# A minibinder against a cytochrome c oxidase subunit

The starting design was an 84-residue minibinder that laid its strands and loops against a largely helical surface of its target, a cytochrome c oxidase subunit from Boreoeutheria.

Target sequence: MAEDIKTKIKNYQTAPFDSRFPNQNQTRNCWQNYLDFHRCEKAMTAKGGDVSVCEWYRRVYKSLCPISWVAAWDDRRAEGTFPGKI

Starting binder sequence: PLRIPKKDIGAEKYVDIIVPLGDEALFYELEVDPEEDYIEIPDYIIEEVARLIEREGYDKDPYFSFMSENGPKAFSLSDILRNQ

In silico complex, binder last:
């Protein structure tokens, strides 16, 4: 009974998957692997570890992310205005 | 609903929105109306962002990153609200 309300809200908010918007999972994966690569690189560099363990994240985001997104994100990281937490 | 001038984003048919909030991010995809000169952010997105901010204790002005083939264009929530 009590969880009915949460279920109704969730179902209403998450309008049925619309095949017209298939990119949402790719965009999420692109963003997350870009973040994970840079987080991994920062952590390995800080402890003098082997940054090559981060290579899988780099390959994934290079494959998934549009080149223009990566270029802009790289610029924003260099400027200190990248909105993601690294 | 909040509106952003289409010229500020450069989206064609769809725009993906990423809202980074600390260790999390919210993801949305909105259809761009070719006959309008703005992109409309539905209220449910603003409400969801507000709820997550409160839940996670996020104390910064969140950024909405609008993603298109021309790259990301980011606007803080405060800037969006001020320009309505």
């Amino acid at each position: 009974m009590a969880e009915d309300i949460k279920t109704k809200i969730k179902n209403y908010q998450t309008a049925p998957f619309d095949s017209r918007f298939p990119n949402q999972n790719q965009t999420r994966n692109c963003w997350q692997n870009y973040l994970d690569f840079h987080r991994c690189e920062k952590a390995m560099t800080a402890k003098g570890g082997d940054v090559s363990v981060c290579e899988w994240y780099r390959r994934v985001y290079k494959s998934l992310c549009p080149i223009s997104w990566v270029a802009a994100w790289d610029d924003r990281r260099a400027e200190g205005t990248f909105p993601g937490k690294i | 609903p909040l509106r952003i001038p289409k010229k500020d984003i450069g989206a064609e048919k769809y725009v993906d929105i990423i809202v980074p909030l600390g260790d999390e991010a919210l993801f949305y995809e909105l259809e761009v109306d070719p006959e309008e000169d703005y992109i409309e952010i539905p209220d449910y997105i603003i409400e969801e962002v507000a709820r997550l901010i409160e839940r996670e204790g996020y104390d910064k002005d969140p950024y909405f990153s609008f993603m298109s083939e021309n790259g990301p264009k980011a606007f803080s929530l405060s800037d969006i609200l001020r320009n309505q």

Every structure here was predicted, and every verdict on binding was computed from those models rather than measured.

The binder's Ile18, Pro20 and Phe27 gathered around the target's Trp31, while its Met67 and Pro72 lay against the target's Trp69. Polar contacts bordered these patches: binder Asp16 hydrogen-bonded to target Thr27, and binder Asp23 formed salt bridges with target Arg39 and Lys85. To one side, the binder's Tyr14, Glu29 and Glu31 rested on the target's Phe21.

## Around the target's Arg76 and Pro83

The first design changed alanine 74 to aspartate, in the binder's sixth strand, and predicted affinity increased greatly. Alanine had only grazed the target's Arg76, whereas aspartate formed a salt bridge with it. The pose shifted, bringing binder Pro72 against the same arginine with a backbone hydrogen bond, while binder Asp23 lost its salt bridge to target Arg39. Engaging Arg76 apparently outweighed that loss, and this design became the running best.

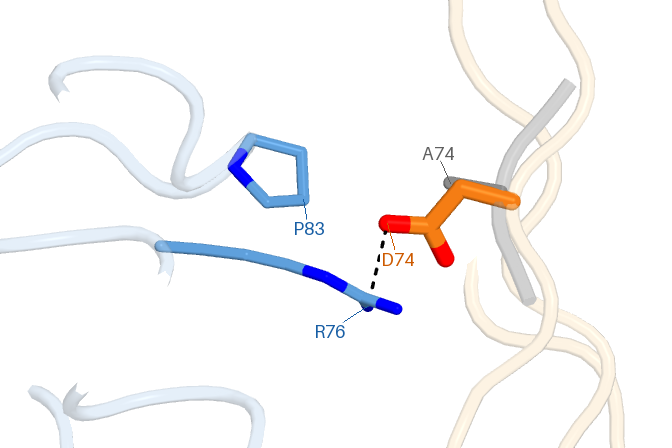
Alanine 74 to aspartate beside target Arg76 and Pro83, with the old side chain in gray, the new one in orange and target residues in blue. Dashes in these pictures mark polar contacts in a single prediction; the text counts only contacts that most of the models share.

Changing alanine 25 to glycine together with proline 72 to asparagine gave a much poorer predicted binder, with no reliable pose. In the third strand, Ala25 had brushed target Trp31; in the sixth, Pro72 had fitted against target Trp69, Ala72 and Arg76. Both replacements removed nonpolar surface and allowed more backbone freedom, so either could have been responsible.

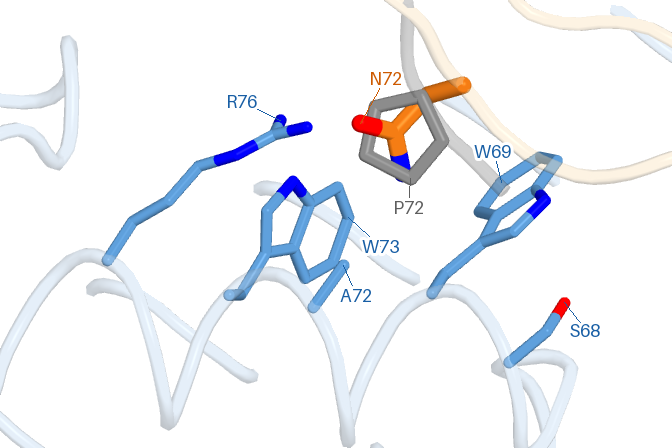
Proline 72 to asparagine, laid onto the earlier pose, near target Trp69, Ala72, Trp73 and Arg76.

The next design combined glycine 22 to isoleucine with aspartate 74 to glutamate, and the modelled interface deteriorated sharply. The binder could no longer be placed with confidence. Gly22 had sat in a loop at the fringe of target Arg39 and Lys85, where a branched side chain might have strained the turn. Glutamate kept the charge that had paired with target Arg76 but carried it farther out. The two effects could not be separated.

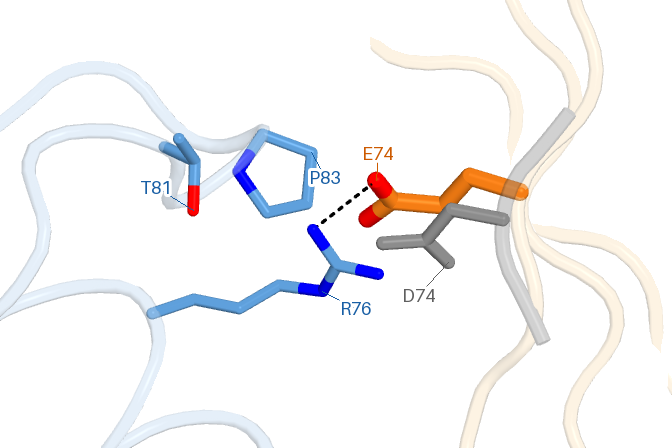
Aspartate 74 to glutamate, with target Arg76, Thr81 and Pro83.

With proline 20 to aspartate, in the second strand, the modelled interaction got weaker. The proline ring had nestled against target Trp31 and Pro83, but the binder now adopted a different pose in which the aspartate met target Asn23. A carboxylate is costly to strip of water, which probably made it a poor occupant of the original nonpolar site.

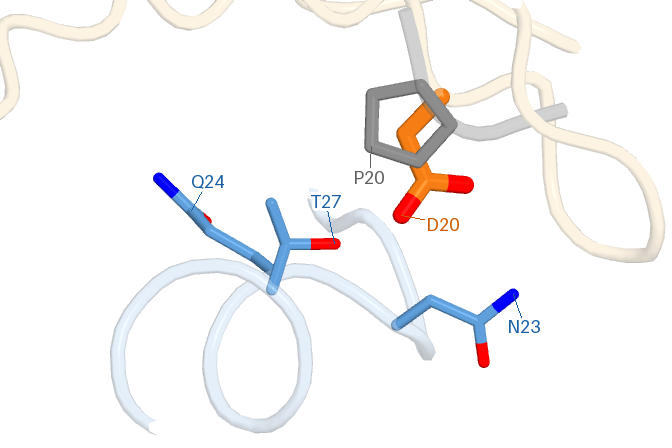
Proline 20 to aspartate, with the old binder laid onto the new pose, near target Asn23, Gln24 and Thr27.

Changing tyrosine 63 to threonine, in the fifth strand, produced a much better predicted binder. The tyrosine had made only glancing contact with target Pro83, while threonine settled against it as the pose shifted. The smaller side chain may have let the strand approach this target loop more closely. Thr63 joined Asp74 in the running best.

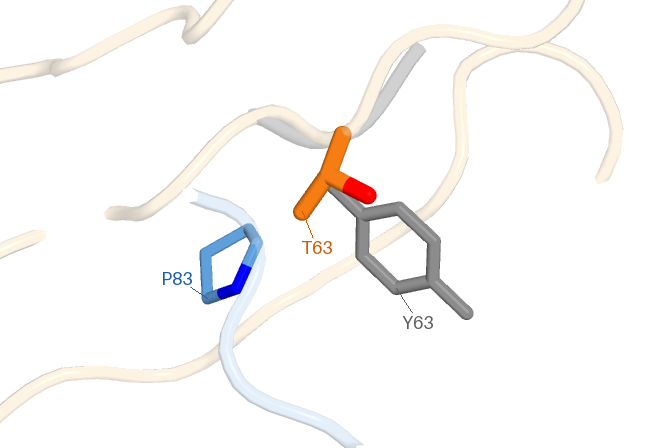
Tyrosine 63 to threonine beside target Pro83.

## The target's tryptophans

When the fifth strand took the replacement of methionine 67 to phenylalanine, predicted affinity decreased steeply, and no dependable pose emerged. Methionine had lain across target Trp69 and Trp73. Aromatic rings often pair well with tryptophan, but this broad, rigid one probably could not fit a space that a flexible chain had filled.

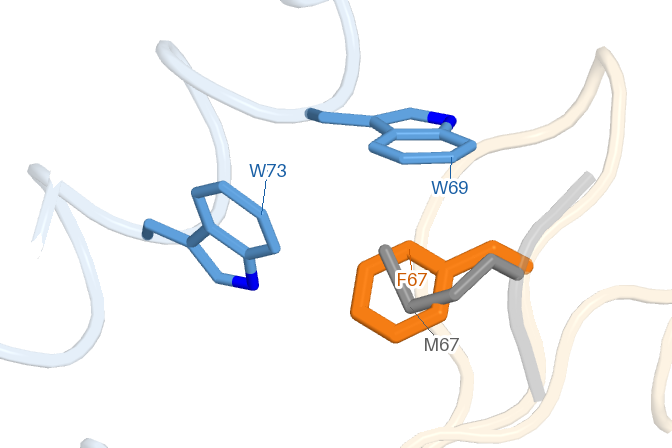
Methionine 67 to phenylalanine, laid onto the earlier pose, with target Trp69 and Trp73.

Alanine 25 to proline made the modelled interaction weaker. In the running best, Ala25 sat against target Trp31, which the proline scarcely reached. Binder Tyr14 gained contact with target Trp69, but binder Asp23 lost its salt bridge to target Lys85. Proline restricts the backbone and lacks an amide hydrogen, so it may have distorted the third strand and the loop before it.

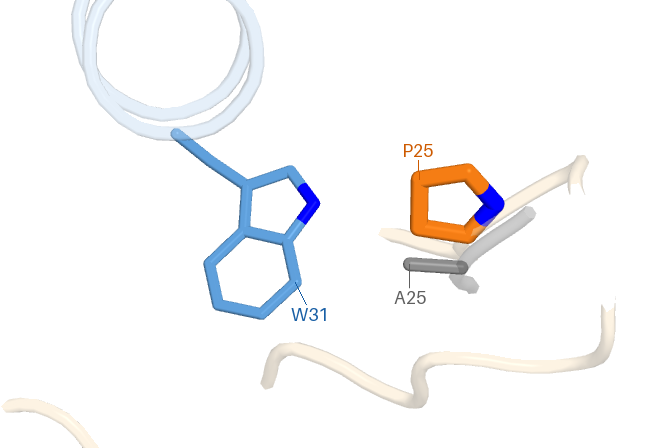
Alanine 25 to proline beside target Trp31.

Proline 20 to aspartate was then tried on the design carrying Thr63, and the modelled interface deteriorated severely. Proline had again been resting on target Trp31 and Pro83, and this time the variant had no credible alternative pose. Both backgrounds thus suggested that the site suited a compact nonpolar ring better than a charge.

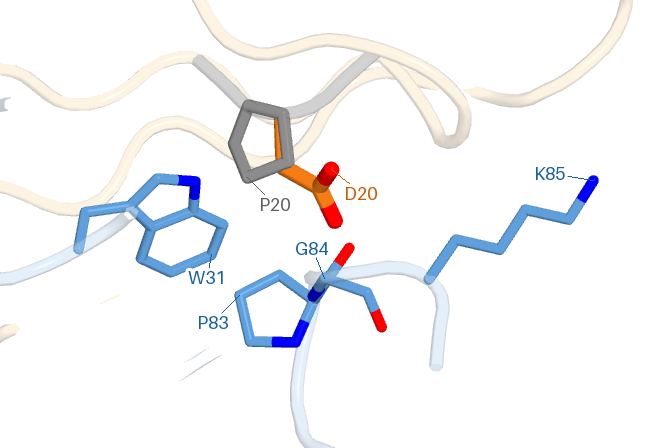
Proline 20 to aspartate, laid onto the earlier pose, with target Trp31, Pro83, Gly84 and Lys85.

A design with isoleucine 18 to tryptophan was a far poorer predicted binder, and its placement was uncertain. From the second strand, isoleucine had pressed against target Thr27 and Trp31. Tryptophan offered more nonpolar surface, but in so central a position its bulk probably held the partners apart.

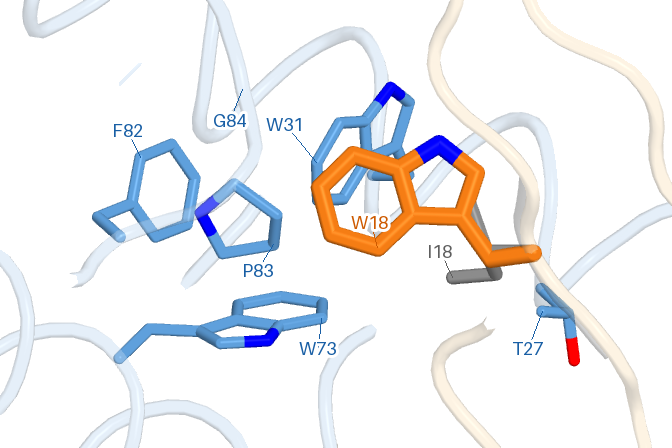
Isoleucine 18 to tryptophan, laid onto the earlier pose, among target Thr27, Trp31, Trp73 and Phe82.

Pairing aspartate 16 to isoleucine with phenylalanine 27 to valine made the modelled interaction much weaker and left no trustworthy pose. Asp16, in the second strand, had hydrogen-bonded to target Thr27, which an isoleucine side chain cannot do. Phe27, in the third, had covered target Arg28 and Trp31, a span probably too wide for valine. Either loss, or both, could have accounted for the result.

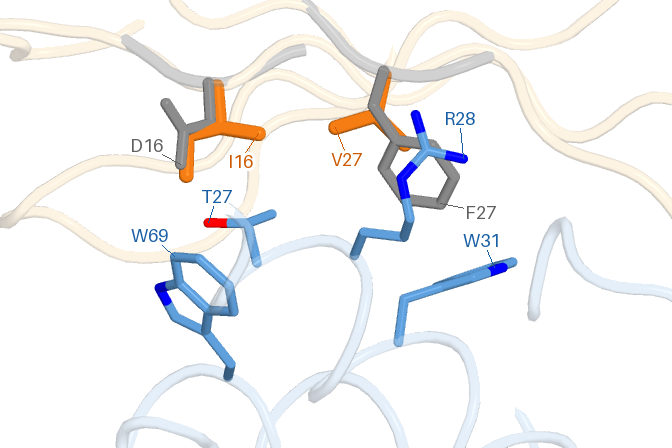
Phenylalanine 27 to valine and aspartate 16 to isoleucine, laid onto the earlier pose, near target Thr27, Arg28 and Trp31.

With proline 20 to alanine and phenylalanine 27 to tyrosine, predicted affinity decreased greatly. The complex had no well-defined arrangement. Both original residues had leaned on target Trp31, so trimming one while adding a hydroxyl to the other may have upset the fit around that ring, although neither replacement was tested alone.

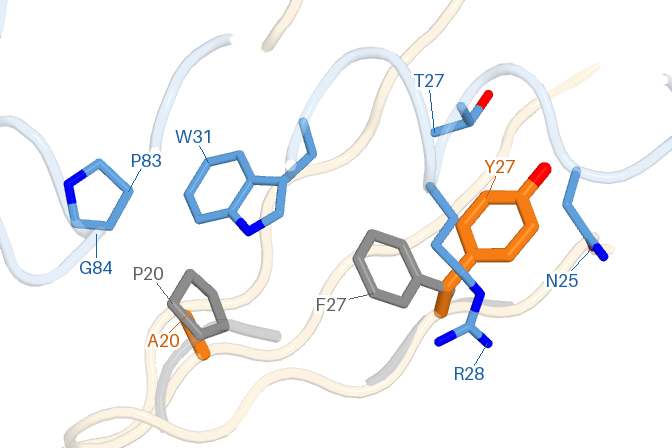
Phenylalanine 27 to tyrosine and proline 20 to alanine, laid onto the earlier pose, near target Arg28, Trp31 and Pro83.

The next design combined glutamate 12 to serine with methionine 67 to leucine, and the modelled interface improved. Position 12, in a binder loop, made no lasting target contact in either form. Leucine kept the contacts with target Trp69 and Trp73, and binder Pro72 now reached Trp73 as well. A less flexible aliphatic chain of similar size may have tightened this patch, but the gain belonged to the pair, and both replacements passed into the running best.

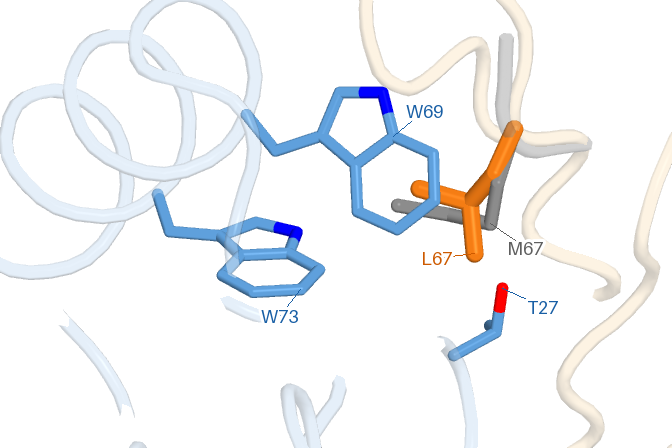
Methionine 67 to leucine, with the old binder laid onto the new pose, near target Thr27, Trp69 and Trp73.

## The polar rim at the target's Thr27, Arg39 and Lys85

Aspartate 16 to glutamate gave a poorer predicted binder. The longer side chain still touched target Thr27 and hydrogen-bonded to it. Elsewhere, however, binder Leu67 lost contact with target Trp73, and binder Asp23 lost a backbone hydrogen bond that linked it to target Arg39 in the running best. Accommodating the extra methylene may have cost the binder its fit at those sites.

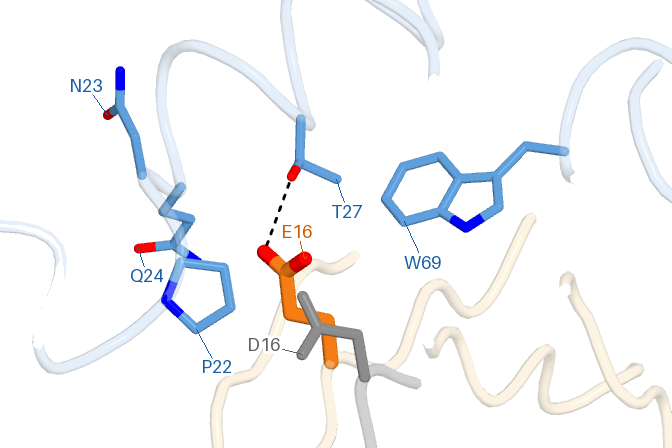
Aspartate 16 to glutamate, with target Asn23, Gln24, Thr27 and Trp69.

Aspartate 23 to glutamate, in the loop after the second strand, left predicted affinity about the same. The backbone hydrogen bond to target Arg39 persisted, while the salt bridge with target Lys85 gave way to simple packing. That ion pair seemed either to contribute little or to be replaceable, and the running best kept aspartate.

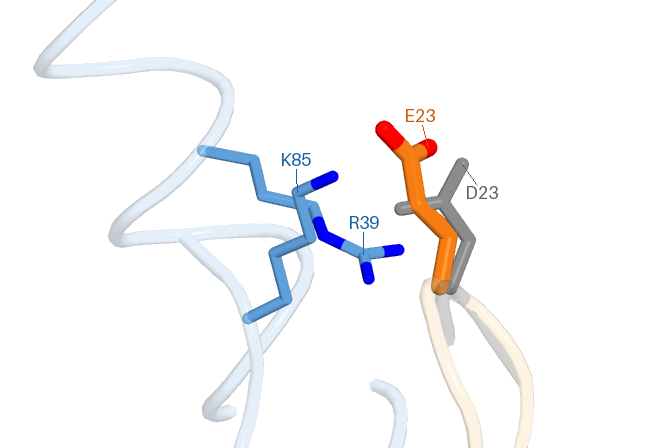
Aspartate 23 to glutamate, with target Arg39 and Lys85.

After the neighbouring replacement, glutamate 24 to aspartate, the modelled interaction was essentially unchanged. Neither residue held a consistent contact with the target, so shortening this third-strand side chain while keeping its charge presumably disturbed little. The replacement was not carried forward.

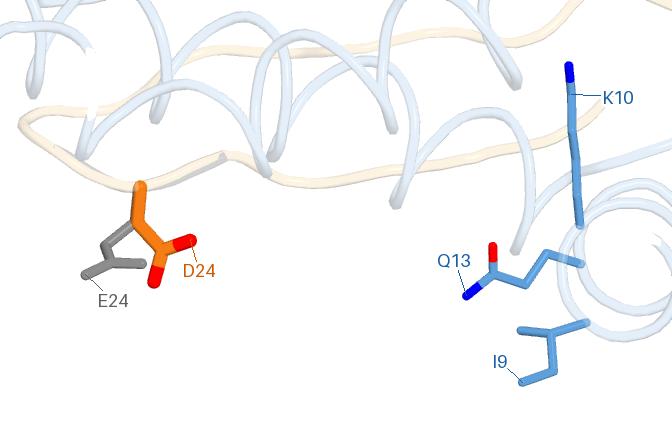
Glutamate 24 to aspartate, with target Ile9, Lys10 and Gln13.

When aspartate 16 to isoleucine was made alone, predicted affinity decreased. Isoleucine lay against target Pro22, Asn23 and Thr27, and binder Phe27 gained packing with target Gln24 and Thr27. Yet the hydrogen bond to Thr27 was gone, and binder Pro72 no longer rested on target Arg76. The added contact apparently did not repay these losses. Because this design kept a pose, valine 27 had probably contributed to the earlier pair's larger decline, though the backgrounds differed.

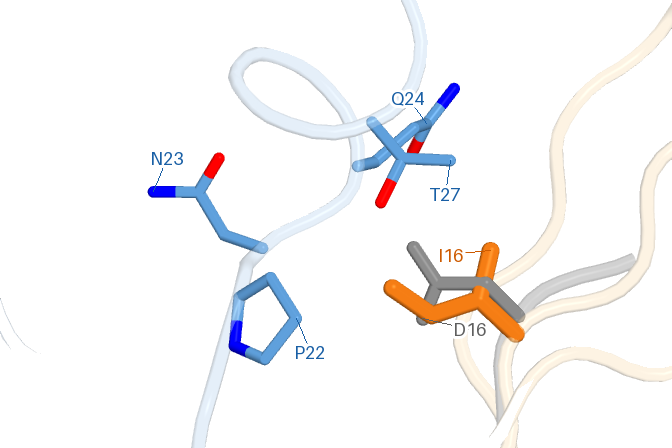
Aspartate 16 to isoleucine among target Pro22, Asn23, Gln24 and Thr27.

## The binder's helices and its strand face

Glutamate 48 to aspartate, in the binder's first helix, made the modelled interaction far weaker. Neither side chain engaged the target steadily. Binder Asp23 gained packing against target Lys85 and lost its backbone hydrogen bond to target Arg39, but the contacts did not explain so large an effect. Aspartate favors helices less than glutamate does, so a change in the binder's own fold was one possibility.

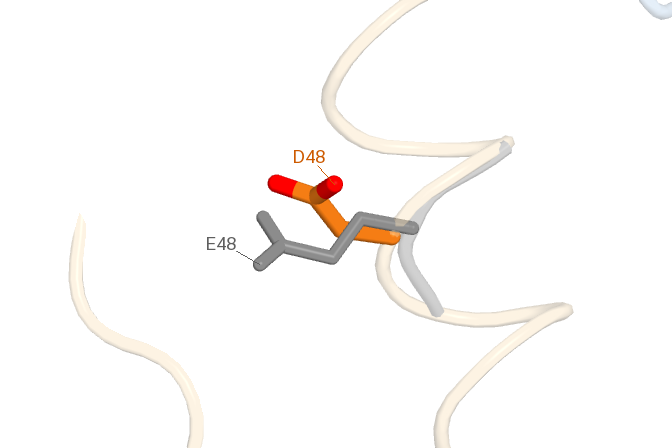
Glutamate 48 to aspartate, with the old binder laid onto the new pose and no target residue near enough to draw.

A design joining phenylalanine 27 to tyrosine with leucine 67 to isoleucine was a much poorer predicted binder. Tyrosine preserved the packing with target Arg28 and Trp31 and a backbone hydrogen bond to target Gln24, and it added a hydrogen bond to target Gln32. Binder Pro20 also gained contact with target Gly84. Isoleucine, which branches nearer the backbone than leucine, held on to target Trp69 but lost Trp73. That loss was a plausible cause, although tyrosine had now appeared in two sharply declining pairs and could not be cleared.

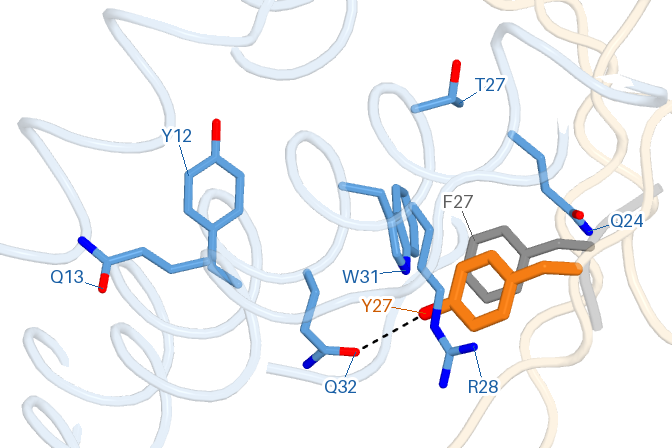
Phenylalanine 27 to tyrosine among target Gln24, Arg28, Trp31 and Gln32.

With serine 78 to threonine, in the binder's second helix, the modelled interface deteriorated. Neither residue kept up any contact with the target, so the contacts offered no explanation. Threonine's branched side chain may have sat less comfortably in the helix.

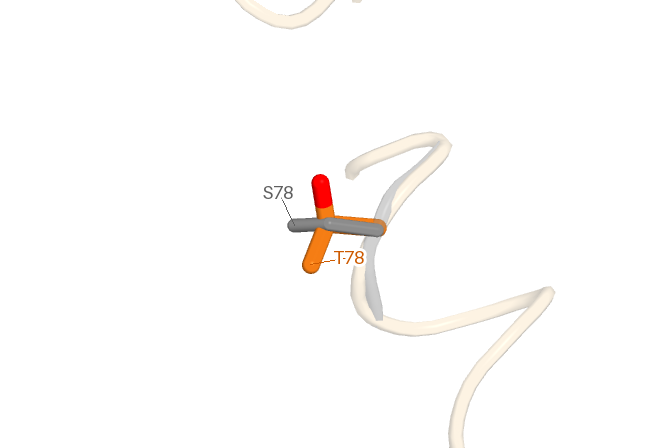
Serine 78 to threonine, with no target residue near enough to draw.

## The interface as a whole

The best design overall carried glutamate 12 to serine, tyrosine 63 to threonine, methionine 67 to leucine and alanine 74 to aspartate. It was a far better predicted binder than the starting design, and its interface was modelled with confidence.

Final binder sequence: PLRIPKKDIGASKYVDIIVPLGDEALFYELEVDPEEDYIEIPDYIIEEVARLIEREGYDKDPTFSFLSENGPKDFSLSDILRNQ

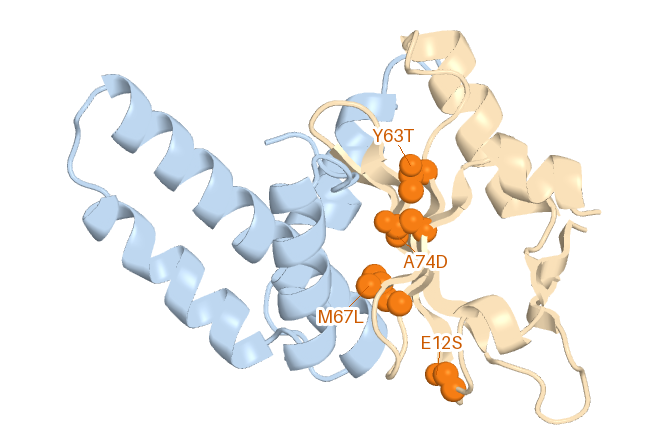
The whole final complex, with the target in pale blue, the binder in pale orange and the side chains that differ from the start as orange spheres.

The predictions favored closely fitted nonpolar side chains over the target's tryptophans. The binder's Ile18, Pro20 and Phe27 covered target Trp31, while its Pro72 and a leucine or methionine at 67 served target Trp69 and Trp73. Around this core, the preferred binder residues were short and polar: aspartate at 74 to pair with target Arg76, aspartate at 16 to hydrogen-bond to target Thr27, and threonine at 63 to lie against target Pro83. Binder positions 23 and 24 accepted either acidic residue.

The predictions disfavored large aromatic rings at binder positions 18 and 67, a negative charge at 20, proline at 25, and a longer or purely nonpolar side chain at 16. They also argued against treating conservative replacements in the binder's helices as harmless. In these models the target rewarded side chains whose size and shape let both tryptophan patches and Arg76 stay engaged together.